Mutating a nanobody against methylmalonyl-CoA epimerase

The target is methylmalonyl-CoA epimerase from Alphaproteobacteria.

Target sequence: MGIDVKEIIKTDKIDHIGIVVPNIEKALEHYKNVFNKIGSKPIISETQNVKISFIKFSNITLELIEPISEKSPISNFLKKNPLGGMHHIGLEVDDLNNTYSDAKNNDLEPLSKPVKGYHGRDLFFLHPKKMMNTLFEILSKN

Starting nanobody, numbered sequentially along the chain: QVQLQESGGGLVQPGGSLRLSCAASGTLSPFNRLGWYRQAPGKERELVASIDFALDTDYAESVEGRFTISRDNVKNTLYLQMNSLKPEDTAMYYCRDIVTDSWGQGTQVTVSS

The predicted pose of the binder on its target:
Amino acid sequence: MGIDVKEIIKTDKIDHIGIVVPNIEKALEHYKNVFNKIGSKPIISETQNVKISFIKFSNITLELIEPISEKSPISNFLKKNPLGGMHHIGLEVDDLNNTYSDAKNNDLEPLSKPVKGYHGRDLFFLHPKKMMNTLFEILSKN
Amino acid sequence: QVQLQESGGGLVQPGGSLRLSCAASGTLSPFNRLGWYRQAPGKERELVASIDFALDTDYAESVEGRFTISRDNVKNTLYLQMNSLKPEDTAMYYCRDIVTDSWGQGTQVTVSS
Repeated sequence: MGIDVKEIIKTDKIDHIGIVVPNIEKALEHYKNVFNKIGSKPIISETQNVKISFIKFSNITLELIEPISEKSPISNFLKKNPLGGMHHIGLEVDDLNNTYSDAKNNDLEPLSKPVKGYHGRDLFFLHPKKMMNTLFEILSKN
Repeated sequence: QVQLQESGGGLVQPGGSLRLSCAASGTLSPFNRLGWYRQAPGKERELVASIDFALDTDYAESVEGRFTISRDNVKNTLYLQMNSLKPEDTAMYYCRDIVTDSWGQGTQVTVSS
């Protein structure tokens, strides 16, 4: 027998897991050794003072993020977690604007209106207190 | 070019409370970190508290447990709730967008002796 489930946010895909690391080159080398996976060449976001690289698995992507100065908005993550750690889970949705409205109307408290990320996809975050202290990034399809 | 304007400062007795506000306008990065800094006469400007776009907070040890930073991303407003104020908290308080290194003009907080 099927279960009649009524979701607030319709999603079938974890797009990526964001991981903050203290040194992206060392993390890439370590993950290559552990998983035999080669990450993308790190890119620098000057506006957010981070290096970013991607390690693709068949089902999801790991997004590695290194804050490279105190001006990075995520620099305090490493202050609290010197060895790094999971920062956010990215979930892909079909209709970002409708999903935003549904999340807002159901008390999931989006942290902003939809904005364009550095990759060109529209996104917003849900308030972590509404998601068991877990930061979810809701983003549009490519 | 973000413009920041603080308000809410004033004169208060020791043990009292104040709430500072910082209105932000202009071009704000959606992935920013905002902070409150303070400068007492003859001292260097110091970080009081900061909060990023995902609501991660950081507090100076001297204010932790007494001050609460918060933000409203819809109104583009940063807040500092200051409780249990001490004469040592007397300073000019500044709002800063840390990513763009933009500063407000400041608001004076004076805790009477």

All structures and binding effects described here are predicted by computation, and none has been measured in a laboratory.

The first variant of the binder is R33S/D101N. R33, in CDR1, lies against the target's P73 and N76 and hydrogen bonds to the P73 backbone, while D101, in CDR3, only grazes the target's K71. The pair is predicted to be favorable for binding and becomes the baseline, the design on which further mutations are made.

S33 just brushes the target's S72 and P73, and N101 still grazes K71. In CDR2, S50 and the backbone of D56 gain hydrogen bonds to the target's N76, and D52 settles against P73, although D56 loses a salt bridge to the target's K80. Removing the long arginine may let CDR2 sit closer, but the effects of the two mutations cannot be separated.

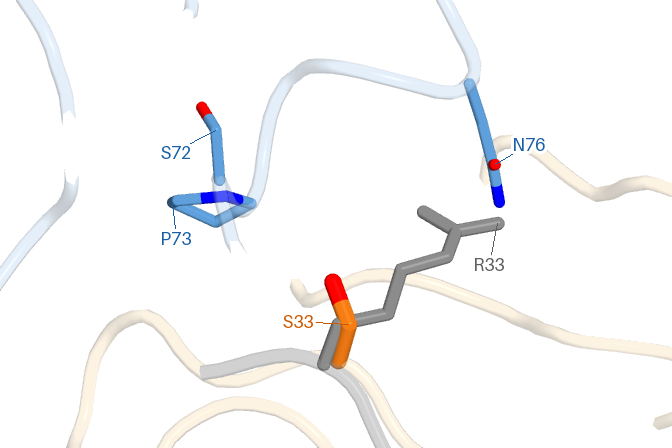
R33S beside the target's S72, P73 and N76, with the old side chain in gray, the new one in orange and target residues in blue. Only one of the repeated predictions is pictured each time, with dashes for its possible hydrogen bonds; the text goes by what most predictions agree on, which may be fewer bonds.

Next comes P30A/S33N, both in CDR1. P30 rests on the target's V115, and S33 has only its light contact with S72 and P73. Modelling suggests that the pair may render the binder more potent than the baseline, and both mutations are carried forward.

A30 keeps the V115 contact. N33 hydrogen bonds to the target backbone at E70, K71 and S72, and the binder's D52 gains bonds to the backbone at S75 and N76. An amide reaches farther than a serine hydroxyl and can both donate and accept hydrogen bonds, which plausibly suits this loop. Replacing the rigid proline may also help.

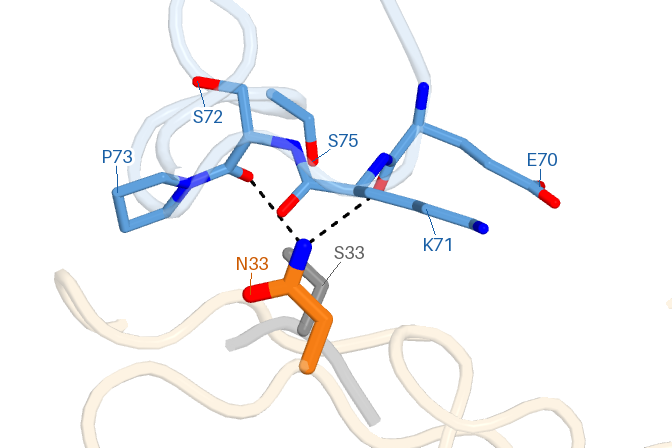
S33N with the target's loop from E70 to S75.

In D52L/A54G/R96K, each original residue makes a polar contact. D52 touches the target's P73, I74 and N76 alongside its new hydrogen bonds, A54 bonds backbone to backbone with P73, and R96 in CDR3 forms a salt bridge with the target's E70. If these mutations are engineered into the binder, the target is expected to find it a far looser partner, so the baseline stays.

No reliable bound arrangement emerges. A leucine side chain cannot accept hydrogen bonds, glycine makes a loop more flexible, and lysine has less reach than arginine. Any of these could contribute.

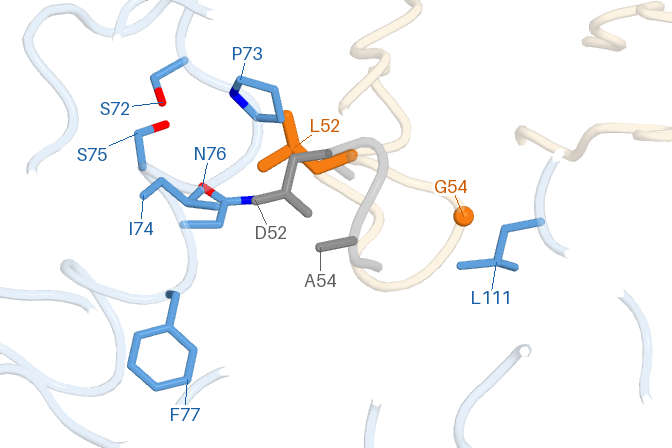
D52L and A54G near the target's S72 to F77 and L111.

F31Y/F53L/D58T alters two aromatic rings and a charge. F31 in CDR1 contacts the target's Q48, P73 and V115. In CDR2, F53 contacts P73, L111, S112 and F125, and D58 pairs with the target's K79. Predicted binding after these mutations is much weaker, and they are dropped.

The variant cannot be placed on the target with confidence. Tyrosine brings a hydroxyl to a largely nonpolar patch, leucine gives up a flat ring, and threonine cannot form a salt bridge, but which of these matters is unknown.

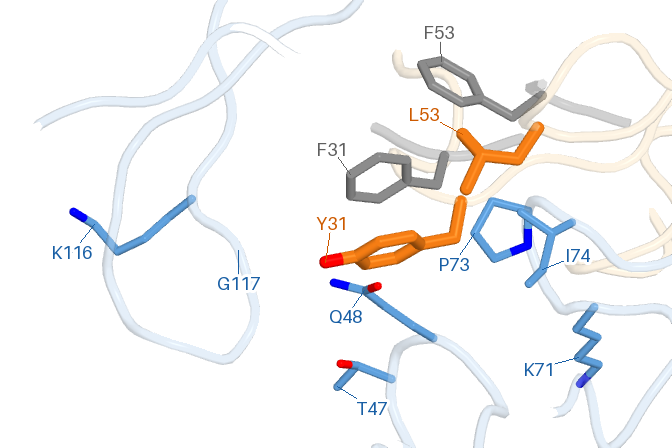
F31Y and F53L, overlaid on the baseline's pose, near the target's Q48, P73, I74 and G117.

F53M/T57D/D58W lies wholly in CDR2. F53 and D58 have the contacts just described, and T57 is at the fringe, near the target's N76 and K80. With this trio, the binder ends up binding worse in the model, and the baseline is kept.

M53 holds on to the target's P73 and F125 but not L111 or S112. W58 lies against K79 without a salt bridge, while the binder's D57 and D56 both form salt bridges with K80. N33, D52 and A54 each lose a hydrogen bond to the target backbone. The new charge pairs apparently fail to make up for the lost contacts.

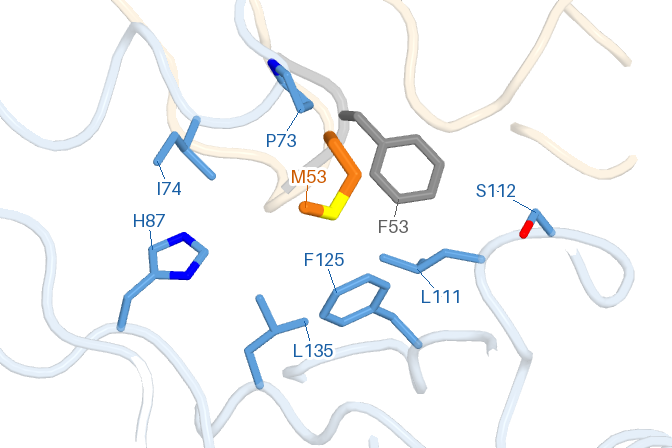
F53M among the target's P73, L111, S112 and F125.

F31W/D52P/V99I involves all the CDRs. F31 sits on the target's Q48, P73 and V115, D52 bonds to the backbone of S75 and N76, and V99 leans on K71. The combination is computed to be strongly unfavorable and is set aside.

There is no dependable pose to inspect. Tryptophan may be too large for the space F31 occupies, and proline both removes the carboxylate and constrains the CDR2 backbone.

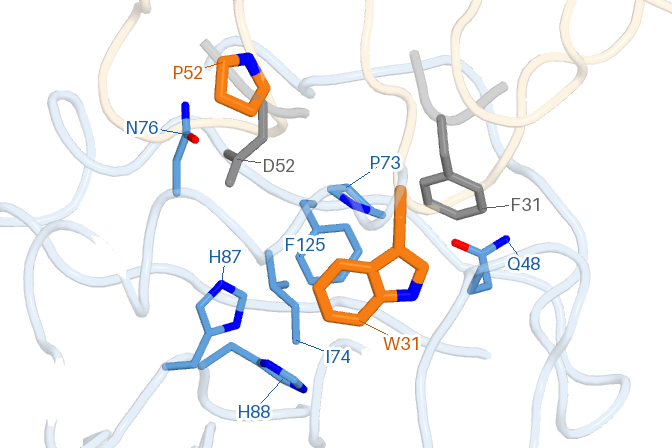
F31W and D52P with the target's Q48, P73, I74, N76 and F125.

F53Y/A54N changes neighbors in CDR2. F53 lies between the target's P73 and the L111, S112 and F125 patch, and A54 makes its backbone bond to P73. The pair may render the binder far less potent than the baseline, according to the prediction, and is not kept.

Here too the binding pose is uncertain. Both side chains become larger and more polar, so one possibility is that this nonpolar surface offers neither room nor hydrogen-bonding partners for them.

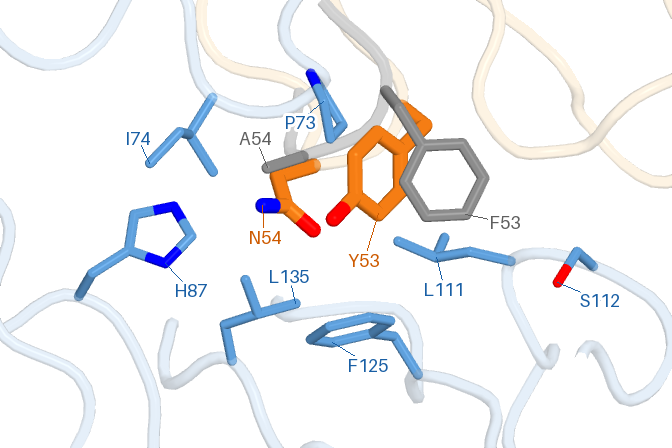
F53Y and A54N, superimposed on the baseline's pose, near the target's P73, L111, F125 and L135.

D52N/D56P replaces two CDR2 aspartates. D52 bonds to the target backbone at S75 and N76, while D56 lies against N76 and F77 and bonds to N76 through its own backbone. Given these mutations, the binder is predicted to make a much looser partner for the target, and the baseline stands.

The model settles on no convincing complex. Asparagine keeps the shape of aspartate but lacks its charge, which may matter at the start of a target helix, where backbone NH groups tend to attract carboxylates. Proline has no backbone NH to donate and may also distort CDR2.

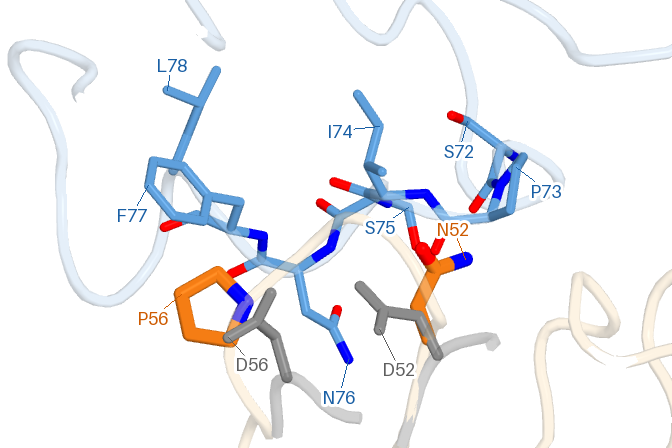
D52N and D56P, placed in the baseline's pose, along the target's S72 to L78.

I51L/A54P/D56E stays in CDR2. I51 only skims the target's N76, whereas A54 and D56 make backbone hydrogen bonds to P73 and N76, respectively. Modelled binding after this change is far weaker, so it is discarded.

Without a trustworthy pose, the cause is open. I51L and D56E look conservative, but proline at 54 restricts the backbone right where it meets the target, and glutamate pushes the charge at 56 farther out.

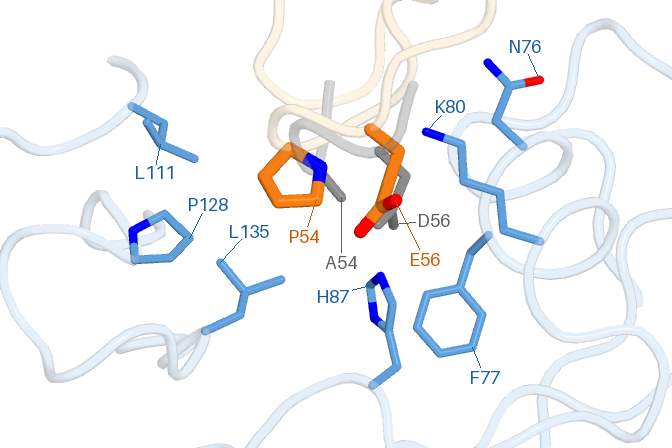
D56E and A54P near the target's N76, F77, K80, L111 and L135.

In S50I/I98K, the starting residues are S50 in CDR2, which hydrogen bonds to the target's N76, and I98 in CDR3, which rests against E70. As for this pair, the binder is expected to end up binding much worse, and neither mutation is retained.

K98 does form a salt bridge with the target's E70. However, I50 hardly reaches N76, and the binder's N33 loses its bonds to the backbone of E70 and K71. A salt bridge exposed to water often adds little, and it may not repay the loss of a small, well-placed hydroxyl.

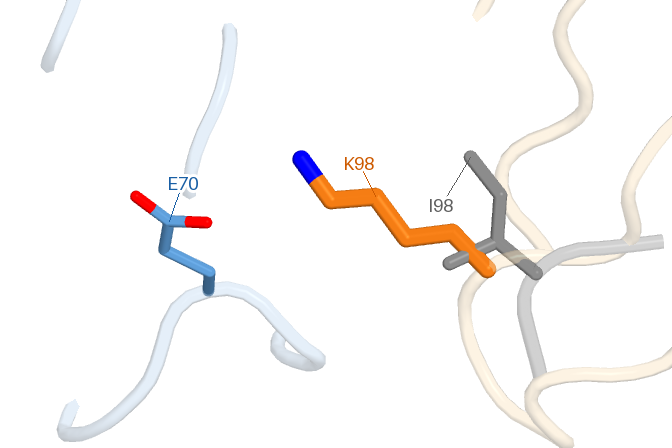
I98K beside the target's E70.

F31I/D56N/I98R changes the binder's ring on the target's Q48, P73 and V115, its aspartate on N76 and F77, and its isoleucine on E70. The predicted effect on binding is very unfavorable, leaving the baseline unchanged.

I31 keeps Q48 and P73 and trades V115 for the target's F125, while N56 preserves the aspartate's contacts. R98 lies against the target's K71 instead of pairing with E70, and the binder's R96 also comes close to K71. That cluster of positive charges may be costly, as may the loss of the ring.

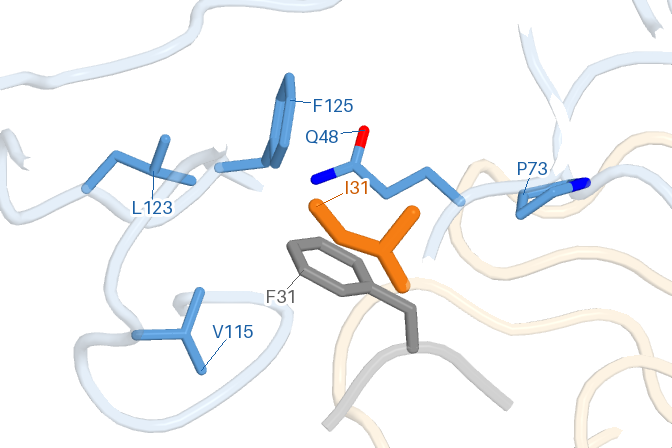
F31I with the target's Q48, P73, V115, L123 and F125.

F31V/D56T revisits two of these positions, with F31 again starting on the target's Q48, P73 and V115, and D56 on N76 and F77. These mutations may render the binder much less potent than the baseline, the model indicates, and they are left behind.

V31 reaches only Q48 and P73. T56 keeps the backbone bond to N76 but touches the target's K80 in place of F77, and the binder's N33 loses its bonds to E70, K71 and S72. Valine may be too short to span the patch, letting CDR1 shift, although D56T could share the responsibility.

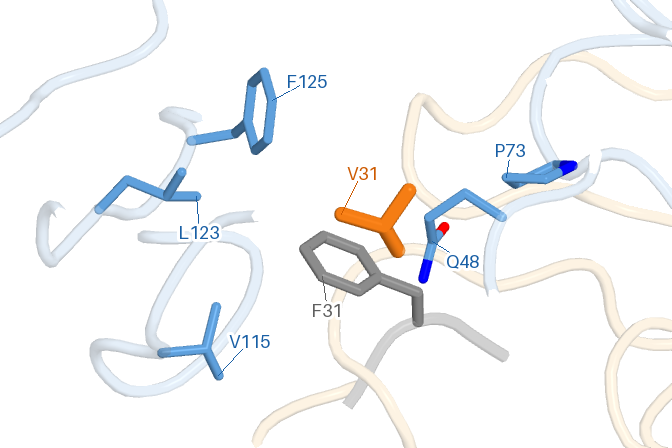
F31V against the target's Q48, P73, V115, L123 and F125.

N32Y/N33K/N101D alters N33, which bonds to the target backbone from E70 to S72, and two asparagines with no lasting target contact. If this set is built into the binder, the target is predicted to find it a looser partner, and the baseline remains.

K33 keeps the E70 bond, lies on the target's P73 and bonds to S75, while Y32 and D101 make only glancing contacts. The binder's D52 loses its own bond to S75, and F31 leaves V115. Like the original arginine, a long cationic side chain at 33 may crowd CDR2.

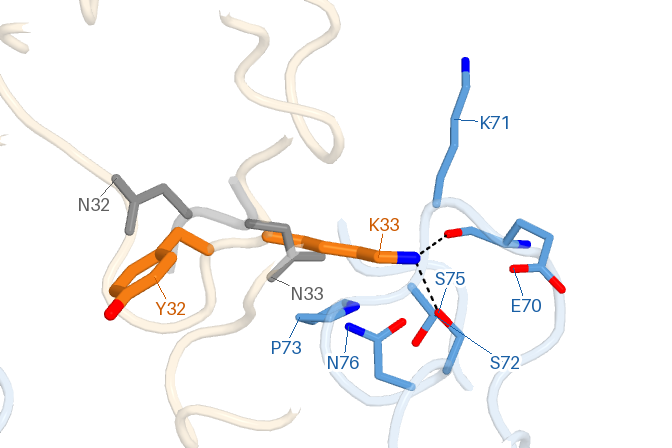
N33K and N32Y beside the target's E70 to P73, S75 and N76.

N33T/T57A/V99L also changes N33, with its bonds to the target's E70, K71 and S72. T57 is marginally in contact with the target's N76 and K80, and V99 rests on K71. Computed binding after these mutations is stronger, and the variant becomes the baseline.

T33 only brushes the target's S72, P73 and N76, A57 stays at the fringe, and L99 lightly touches T47, N49 and K71. The binder's D52 loses its S75 bond and its close fit against P73 and I74, while F31 gains the target's F125 and A54 gains L135. Better nonpolar packing may contribute, but those same gains appear with S50I/I98K, so the contacts do not fully explain the result. The N33 hydrogen bonds are evidently dispensable in this setting.

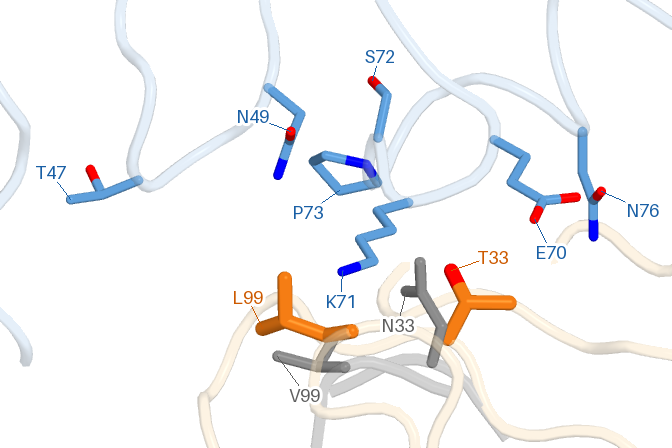
N33T and V99L near the target's T47, N49, K71, S72, P73 and N76.

D52N/L55F/I98F starts from this updated baseline. D52 now only skirts the target's P73, I74, N76 and F77, L55 in CDR2 rests on H127, and I98 grazes E70 and K71. With these changes, the binder ends up binding far worse in the prediction, and they are not adopted.

N52 bonds to the target's P73 backbone, F55 touches L111 as well as H127, and F98 lies on E70. These added contacts do not account for the decline. The lost charge at 52 or the bulk of the new rings could be involved.

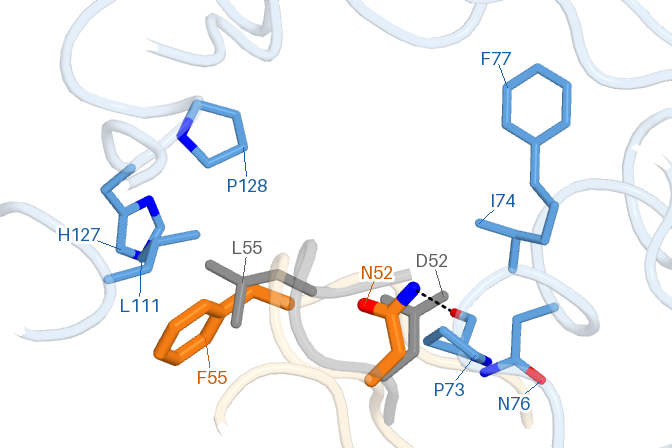
L55F and D52N with the target's P73, I74, N76, L111 and H127.

The best design overall is the baseline reached with N33T/T57A/V99L. Relative to the start it carries P30A/R33T/T57A/V99L/D101N, and it is predicted to bind far better, with a confidently modelled interface.

Final sequence: QVQLQESGGGLVQPGGSLRLSCAASGTLSAFNTLGWYRQAPGKERELVASIDFALDADYAESVEGRFTISRDNVKNTLYLQMNSLKPEDTAMYYCRDILTNSWGQGTQVTVSS

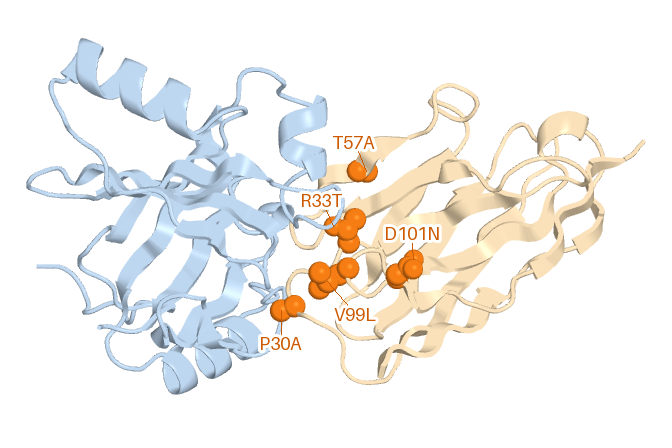
The final complex, with the target in pale blue, the binder in pale orange and side chains that differ from the start as orange spheres.

The predictions favor a binder that covers this target's nonpolar surface with phenylalanines at 31 and 53. F31 lies on the target's P73, V115, L123 and F125, and F53 shares P73 and F125. Around them, the binder's A30, A54 and L55 meet the target's V115, L135 and H127, respectively. Along the target's helix, the preference is polar: a serine at binder position 50 for N76, and aspartates at 56 and 58 for K80 and K79, with the D56 backbone also bonding to N76. The binder's framework residue N73 adds a hydrogen bond to the target's L111 backbone.

The predictions also favor a small, uncharged residue at binder position 33 and the original aspartate at 52, despite its light contacts. They argue against replacing either phenylalanine, putting proline into CDR2, placing a long positive side chain at 33 or 98, or enlarging A54. Every variant combines mutations, so these preferences are inferred from patterns, and none is established for a single position alone.